The target is the bacterial small ribosomal subunit protein bS16.

Target sequence: MVKIRLARKGRTHYAQYRIVVSDSRRIPNSAALVQLGSYDPNANTCTINEEEALKWLLQGAIPSDSVKTLLSKQGIYKKFLDAKLAAKKANKEAK

Starting nanobody (VHH), numbered sequentially along the chain: EVQLVESGGGVVQPGGSLRLSCVASRIDVADRIMAWYRQTPGNQRDWLATIFDPRFNNYADSVKGRFTVSRDNAKNTVYLQMNSLRPEDTALYYCRDEADEYWGQGTLVTVSS

Predicted structure:
């Protein structure tokens, strides 16, 4: 299962987070497949590579609920839902 | 090593209120993304709320307006204030460190007349 999750970037006091794609079926835990972005709760800044995030979402990657919150704040999750609906309609019409 | 200990669960009548606490050790909740989940019998754990920073949090639709998440950094504690409780809120409630995926053991909330 391919997931999109938060991964903490180590500091003892002002932790920053990466938004990463990982595969839960890989053992031992290898490095994340891709880093999509970052979130800094101290600066309240969130940067996500929209094109890459949409690509992984459309391929079936499952965001955690906390990641979904960040994707929604950036408008990316809405774009994913719209793209998914458009693809579904196109597939129906081609059949 | 890292411990998250939930407390404050109990039996309450419909319409009642409870405040759950999650005390952390060996991590500092101040800069961590913390969340609350619950689990009903026969189901997976359902997300309820995430606190990202003091001014940014989000809630599942099923609890929005009734539940409030907060934290007290001095006590290294995260809270879930639950109001207007319903029988369907009966569950085992967990806190979680979202990024490092640490879970507490849970505290049971029962809503029944």
């Amino acid at each position: 299962m391919v997931k999109i999750r938060l991964a903490r970037k180590g500091r003892t006091h002002y932790a920053q987070y990466r938004i990463v794609v990982s595969d839960s079926r890989r053992i031992p835990n290898s490095a994340a497949l891709v880093q999509l972005g970052s979130y800094d709760p101290n600066a309240n800044t969130c940067t996500i590579n929209e094109e890459e995030a949409l690509k992984w979402l459309l391929q079936g990657a499952i965001p955690s609920d906390s990641v979904k919150t960040l994707l929604s704040k950036q408008g990316i999750y809405k774009k994913f839902l719209d793209a998914k609906l458009a693809a579904k309609k196109a597939n129906k019409e081609a059949k | 090593e890292v411990q998250l200990v939930e407390s404050g669960g109990g039996v309450v009548q419909p319409g009642g209120s409870l405040r759950l606490s999650c005390v952390a050790s060996r991590i500092d909740v101040a800069d961590r993304i913390m969340a609350w989940y619950r689990q009903t019998p026969g189901n997976q754990r359902d997300w309820l709320a995430t606190i990202f920073d003091p001014r940014f949090n989000n809630y599942a639709d099923s609890v929005k307006g009734r539940f409030t998440v907060s934290r007290d950094n001095a006590k290294n504690t995260v809270y879930l204030q639950m109001n207007s409780l319903r029988p369907e809120d009966t569950a085992l409630y967990y806190c979680r460190d979202e990024a490092d995926e640490y879970w507490g053991q849970g505290t049971l909330v029962t809503v029944s007349s």

All structures and outcomes described here come from computational predictions of the binding interface, and none has been measured.

## Step 1: F56Y

F56Y, in the binder's CDR2, underperforms the starting design in silico. The original phenylalanine rests against T69, L70 and K73 on a target helix. Tyrosine adds only a hydroxyl, yet the model cannot place the variant reliably, so its contacts offer no explanation. The starting sequence remains the working design.

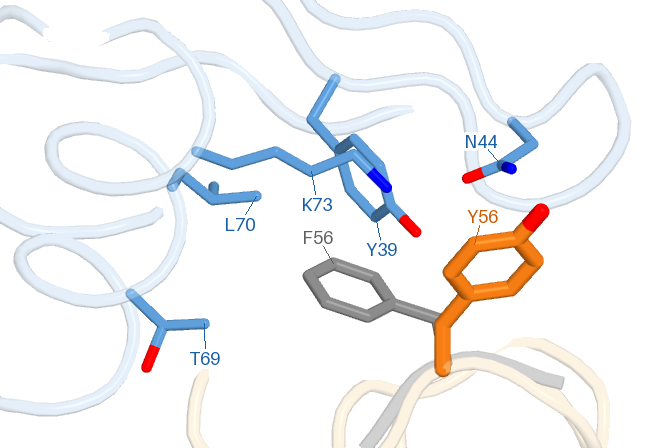
F56Y is laid onto the earlier pose near target T69, L70 and K73, with the old side chain gray, the new one orange and target residues blue. Each close-up shows one of several predicted models, with close polar atoms joined by dashes; the text goes by what most predictions agree on, which may be fewer bonds.

## Step 2: D31S + D53E + D100H

Predicted affinity is lower with D31S + D53E + D100H. In the working design, D31 in CDR1 makes a backbone hydrogen bond to target Y17, D53 in CDR2 grazes Y39, P41 and N44, and D100 in CDR3 forms a salt bridge with R8. Histidine cannot supply that negative charge, a plausible cost, but the new pose is uncertain and the three effects cannot be separated. None is kept.

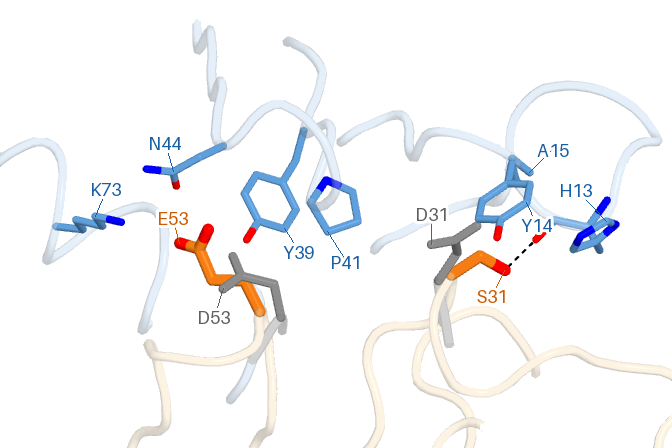
D31S and D53E are shown with target H13, Y14, A15, Y39, P41 and N44.

## Step 3: F56M

The calculation disfavors F56M, and no dependable pose emerges. Methionine is hydrophobic, but it replaces a flat, rigid ring with a flexible chain. Hydrophobicity alone may therefore be insufficient against target T69, L70 and K73. F56 stays.

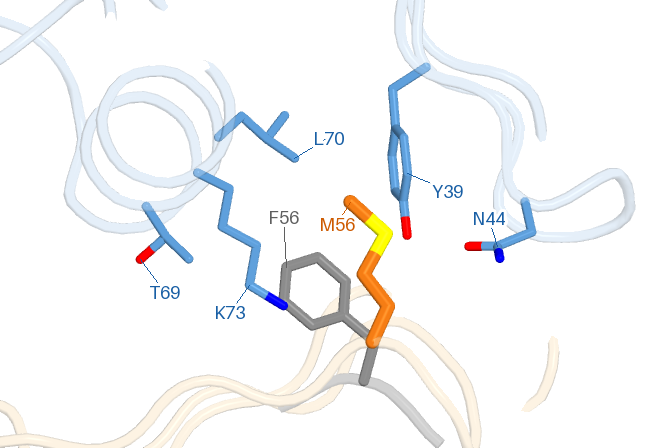
F56M is shown beside target T69, L70 and K73.

## Step 4: D31N + N58S + E98D

D31N + N58S + E98D is predicted to strengthen binding and becomes the working design. Position 31 gives up its backbone hydrogen bond to target Y17 and only brushes the nearby surface. S58 in CDR2 retains the hydrogen bond and packing with T69, while D98 in CDR3 still hydrogen-bonds to S66 but loses the glutamate's packing there.

Elsewhere, the binder's framework Y37 gains a hydrogen bond to target D65, and D53 settles against P41. Binder I33 loses contact with L6, A99 with R8, and T50 its hydrogen bond to S66. Shorter side chains at 58 and 98 may let the binder reseat while keeping its polar partners, though no single substitution can be credited.

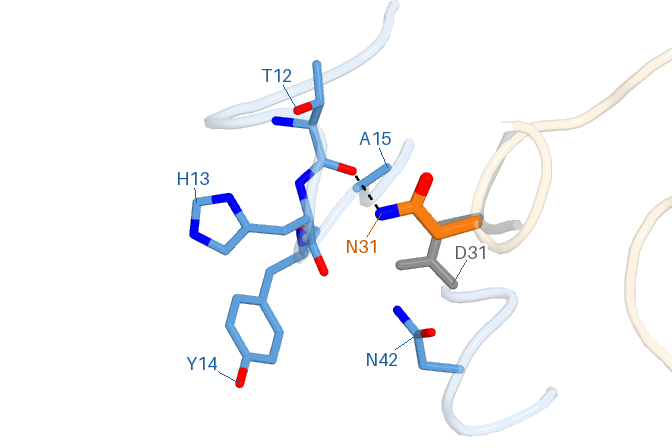
D31N is shown with target H13, Y14, A15 and N42.

## Step 5: R32Q + I33P + D53G

With R32Q + I33P + D53G, the nanobody is much less likely to bind, by the model, and the set is dropped. In CDR1, R32 lies against target R8 despite their like charges, and I33 contacts Y17 and Y39 while its backbone hydrogen-bonds to Y17. D53 by now hydrogen-bonds to Y39. Proline lacks an amide hydrogen and constrains the backbone, so it could disrupt the CDR1 contact, but there is no reliable pose to confirm this.

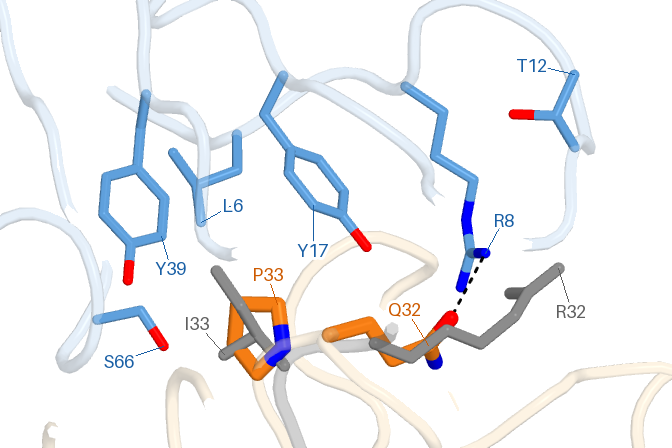
I33P and R32Q are shown with target L6, R8, Y17 and Y39.

## Step 6: N31G + F56V + A99K

N31G + F56V + A99K underperforms by a wide margin in silico, leaving the pose unresolved and the working design unchanged. N31 has little contact to lose. Valine, however, offers the target helix much less surface than F56, and lysine puts a long, positive side chain where A99 in CDR3 nestles against target L6 and Y17, near R8. Either could contribute.

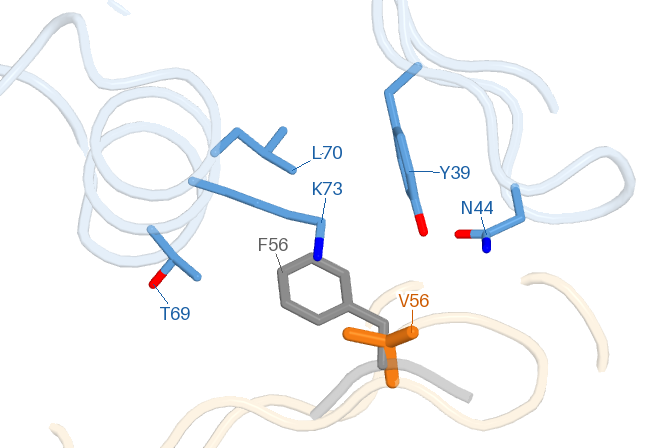
F56V is overlaid on the earlier pose beside target T69, L70 and K73.

## Step 7: N31F + I33F + D98L

Predicted affinity is far lower for N31F + I33F + D98L, which is set aside. The substitutions add two large rings to CDR1, one where I33 already fits against target Y17 and Y39, and remove the carboxylate that hydrogen-bonds to S66. Crowding and a lost polar partner are both possible, but the model finds no trustworthy arrangement.

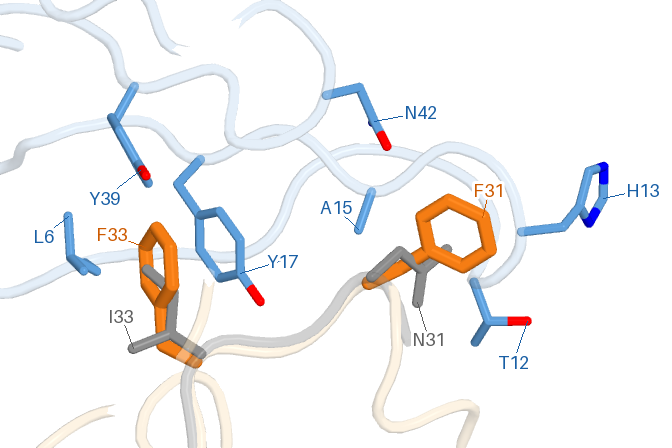
I33F and N31F are laid onto the earlier pose near target A15, Y17, Y39 and N42.

## Step 8: D53S

D53S outperforms the working design in silico and is carried forward. The aspartate hydrogen-bonds to target Y39 and touches P41. Serine gives up that bond and sits against P41 and N44, while binder F56 gains contact with N44 and A99 regains R8.

A small, uncharged side chain may let CDR2 fit more closely, and it avoids the cost of partly burying a carboxylate. Because this substitution comes alone, it shows that giving up a hydrogen bond can be a favorable trade in the model.

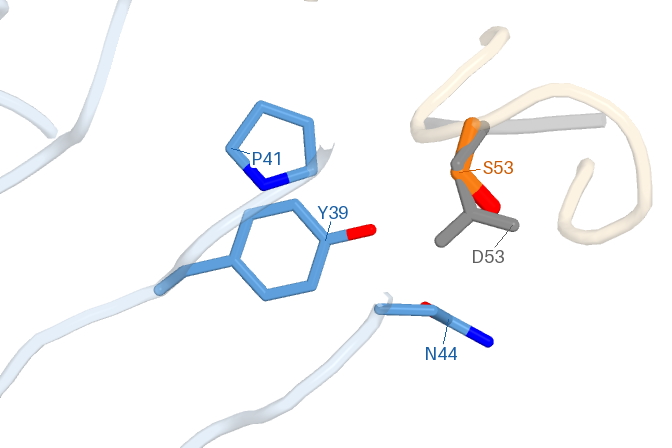
D53S is shown with target Y39, P41 and N44.

## Step 9: R32W + F56E + D98N

The calculation strongly disfavors R32W + F56E + D98N, and none is retained. Tryptophan removes the like-charge pairing with target R8 but adds bulk. Glutamate puts a charge where F56 covers N44, T69, L70 and K73, and asparagine neutralizes the partner of S66. With the pose uncertain, there is no evidence that E56 pairs with K73 to offset the lost ring.

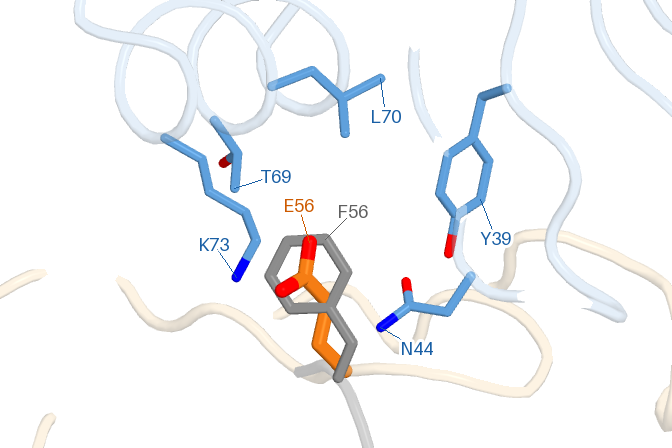
F56E is overlaid on the earlier pose near target N44, T69, L70 and K73.

## Step 10: I33F + P54G + F56N

I33F + P54G + F56N is predicted to weaken binding sharply, so the working design stands. It enlarges the side chain against target Y17 and Y39 and replaces the ring at 56 with a small amide. P54 only skims target P41, but glycine could loosen CDR2. The model gives no firm pose from which to judge these possibilities.

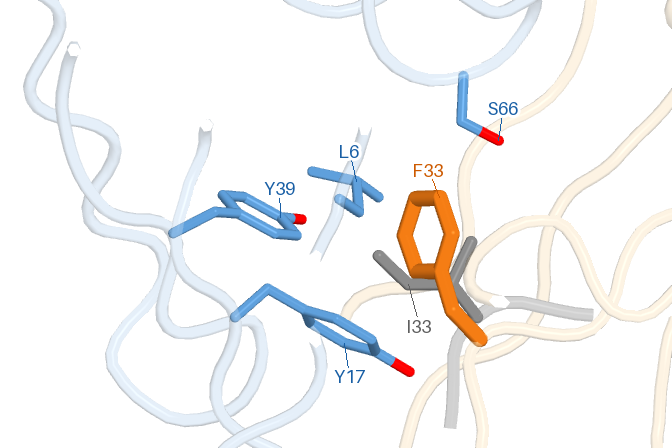
I33F is shown with target L6, Y17, Y39 and S66.

## Step 11: V29I + N31M + N57M

V29I + N31M + N57M is more likely to bind, by the model, and becomes the working design. Before the change, N31 touches and hydrogen-bonds to N42 in a target loop. M31 loses the bond but lies across both P41 and N42, a reasonable setting for a flexible, nonpolar chain. Binder S53 loses its contact with N44.

Position 29 in CDR1 and position 57 in CDR2 have no consistent target contact before or after. M31 is thus the most visible explanation, although the other two could act through loop shape.

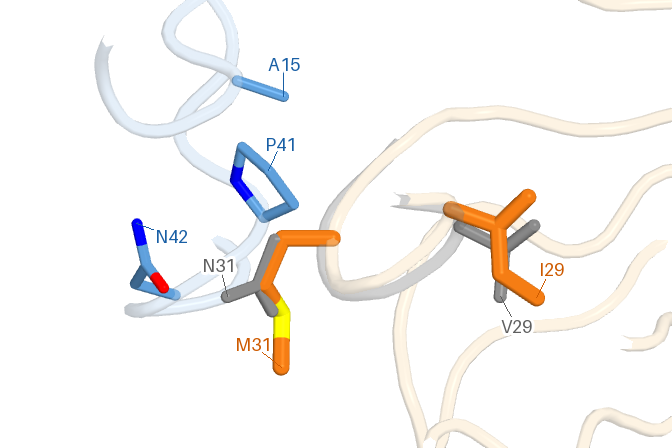
N31M and V29I are shown with target A15, P41 and N42.

## Step 12: F52Y

Predicted affinity is much lower with F52Y in CDR2. The phenylalanine sits among target Y39, S66, T69 and L70. Tyrosine keeps these contacts and adds hydrogen bonds to T69 and the backbone of S66. However, the pose shifts: binder Y37 loses its packing with D65, and F56 loses Y39 and N44.

The site seems to have little spare room, so accommodating the hydroxyl may cost more across the interface than its bonds return. F52 stays.

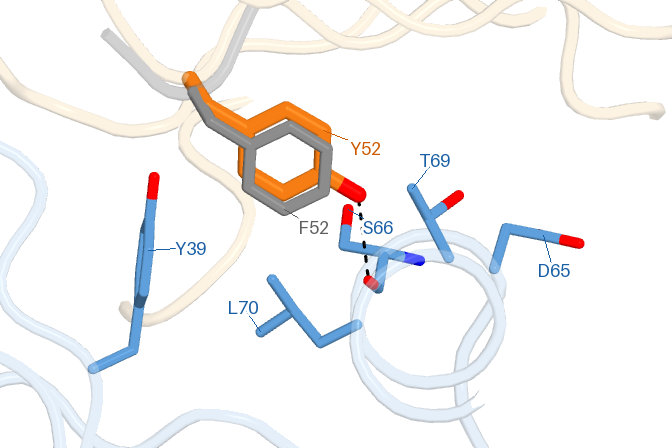
F52Y is shown among target Y39, S66, T69 and L70.

## Step 13: F52W + S53T + E101K

F52W + S53T + E101K greatly underperforms in silico and is discarded without yielding a reliable pose. Tryptophan enlarges the ring at 52, threonine adds a methyl beside target P41, and lysine reverses the charge of a CDR3 residue with no lasting target contact. The result fits a tight site at 52, although it does not isolate that cause.

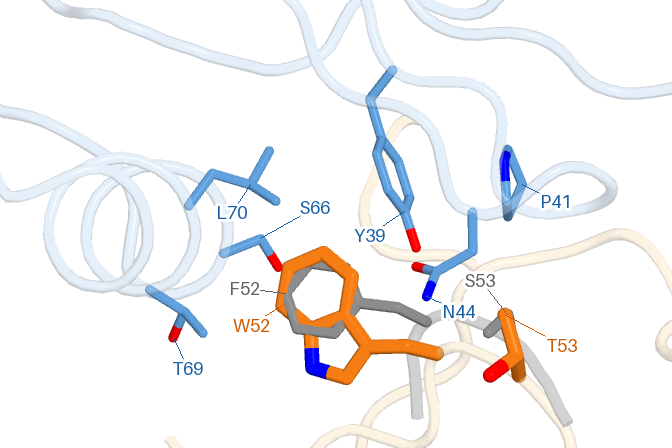
F52W and S53T are shown with target Y39, P41, S66, T69 and L70.

## Step 14: M31G + S53N + F56M

M31G + S53N + F56M is disfavored by the calculation and is not adopted. G31 exchanges packing with target P41 and N42 for a backbone hydrogen bond to Y17. N53 keeps P41 and adds hydrogen bonds to Y39 and N44. M56 touches only K73, whereas phenylalanine also reaches Y39, N44, T69 and L70. Binder Y37 and A99 lose packing with D65 and R8, respectively.

The new hydrogen bonds apparently do not repay the lost packing, in keeping with the result for F56M alone.

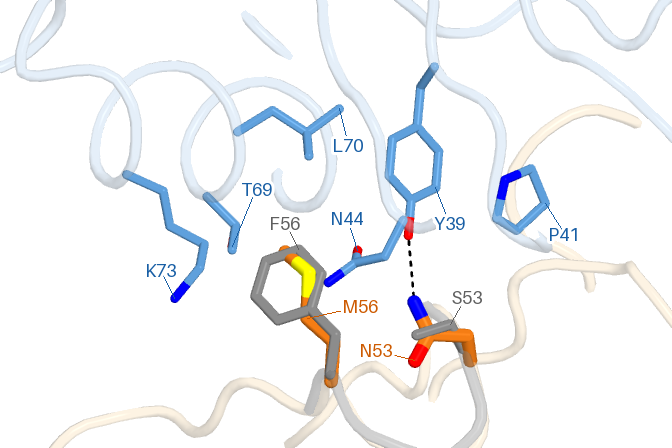
F56M and S53N are shown with target Y39, P41, N44, T69, L70 and K73.

## Step 15: D98L

On its own, D98L is predicted to weaken binding greatly. Leucine cannot replace the aspartate's hydrogen bond to target S66 and makes only glancing contact with L6 and S66. Binder Y37 loses its hydrogen bond to D65, and M31 moves from P41 and N42 to A15. T50 regains a hydrogen bond to S66, evidently too little compensation. Position 98 appears to need a polar group that helps set the binder's orientation, and D98 is kept.

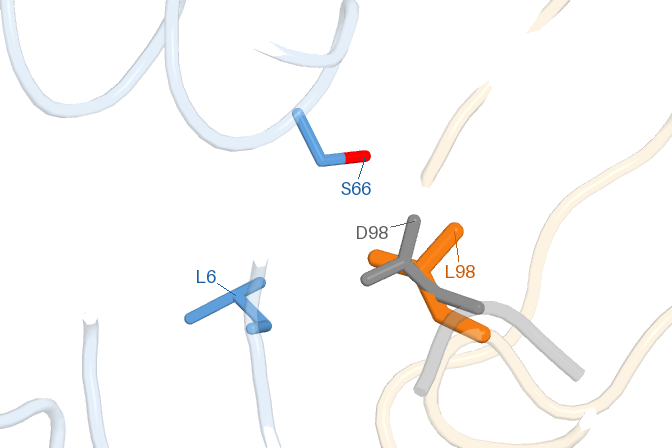
D98L is shown beside target L6 and S66.

## Step 16: F56N + D98F + E101I

The nanobody is far less likely to bind with F56N + D98F + E101I, by the model, and the working design is unchanged. E101 has no regular partner, but the other substitutions remove both the ring against the target helix and the hydrogen-bonding group facing S66. The pose is unresolved, though the outcome agrees with the single substitutions at 56 and 98.

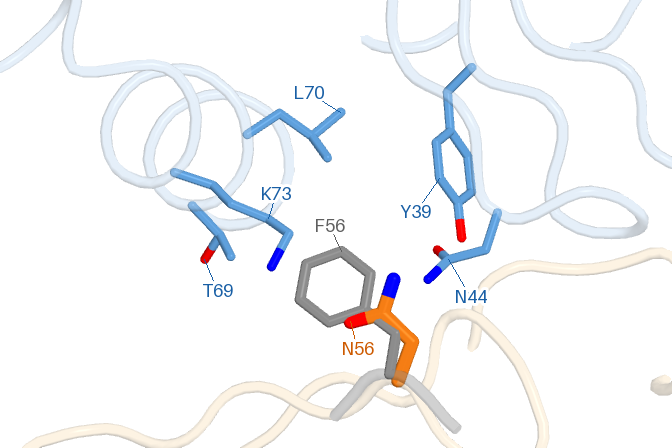
F56N is laid onto the earlier pose near target Y39, T69, L70 and K73.

## Step 17: F56Q + A99W + E101W

The calculation comes out heavily against F56Q + A99W + E101W, so all are dropped. Glutamine is a polar, flexible replacement for F56. Tryptophan at 99 must fit where an alanine already touches target R8 and Y17, while position 101 starts with no stable contact. Lost packing and crowding are plausible, but the model cannot settle on a complex.

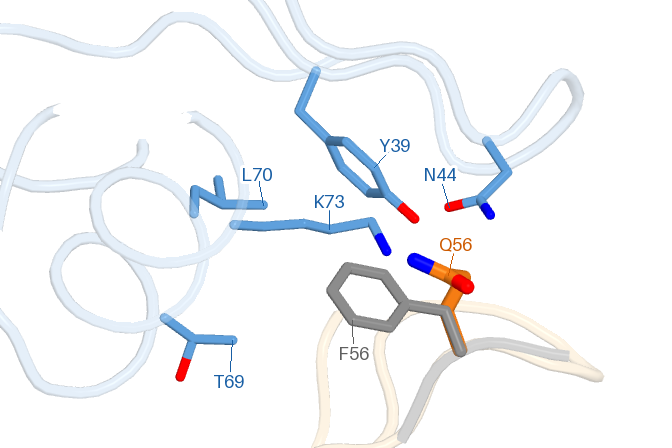
F56Q is overlaid on the earlier pose near target Y39, T69, L70 and K73.

## Step 18: R32E + F56L + A99W

R32E + F56L + A99W has far lower predicted affinity and no convincing pose, and it is not kept. Glutamate at 32 could in principle turn repulsion from target R8 into attraction. Here it comes with the loss of the ring at 56 and a much larger residue at 99, so the value of the charge reversal remains unknown.

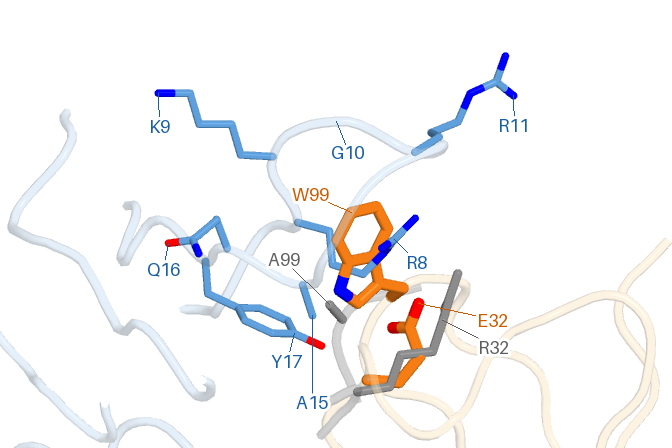
A99W and R32E are laid onto the earlier pose near target R8, A15 and Y17.

## Step 19: M31D + S58T + A99V

M31D + S58T + A99V underperforms in silico and is left out. D31 leaves target P41 and N42 to touch H13 and make a backbone hydrogen bond to Y17, while binder I33 loses its own bond to Y17. T58 still touches T69 but no longer hydrogen-bonds to it. V99 keeps Y17 and trades R8 for L6, and F56 loses N44. These small rearrangements may add up, with no one substitution clearly responsible.

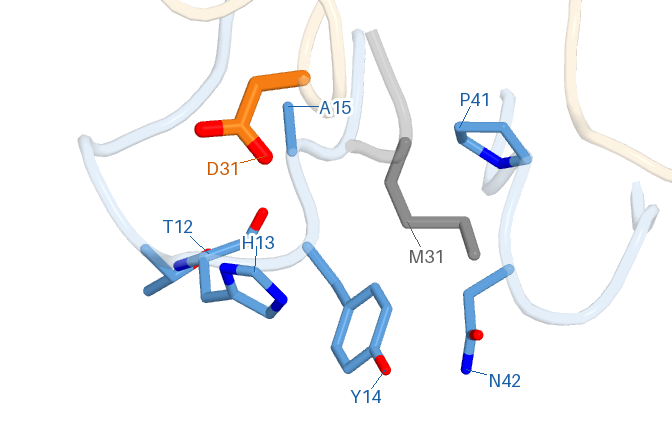
M31D is shown with target H13, A15, P41 and N42.

## What the predictions favor

The best design is the working design from step 11. It carries V29I + D31M + D53S + N57M + N58S + E98D relative to the start, which it far outperforms in silico, and its interface is predicted with confidence.

Final sequence: EVQLVESGGGVVQPGGSLRLSCVASRIDIAMRIMAWYRQTPGNQRDWLATIFSPRFMSYADSVKGRFTVSRDNAKNTVYLQMNSLRPEDTALYYCRDDADEYWGQGTLVTVSS

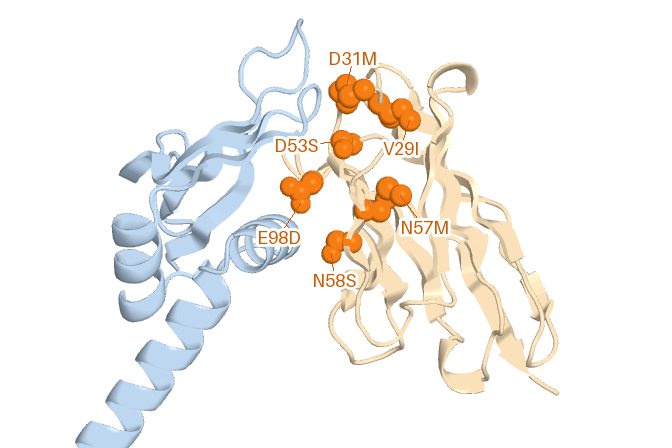
The final complex is shown with the target pale blue, the binder pale orange and side chains that differ from the start as orange spheres.

The predictions favor phenylalanine at binder positions 52 and 56, covering target Y39 and the helix face around T69 and L70. Even an added hydroxyl is disfavored at either position. Beside these rings, a small neutral serine suits position 53 against P41.

Around this core, the favored design has short polar side chains: S58 hydrogen-bonds to target T69, D98 to S66, and D100 forms a salt bridge with R8. Framework Y37 and W47 meet D65. Along the target's strands, I33 contacts Y17 and Y39, and the small A99 fits against R8 and Y17, while M31 reaches the loop at P41 and N42. The preferences at 31, 33, 58, 99 and 100 are less certain, since these positions change only in combinations.

The calculations argue against replacing either phenylalanine, putting a hydrophobic residue at 98 and, more tentatively, adding bulk at 33 or 99. Above all, they disfavor gaining hydrogen bonds at the expense of the surrounding packing.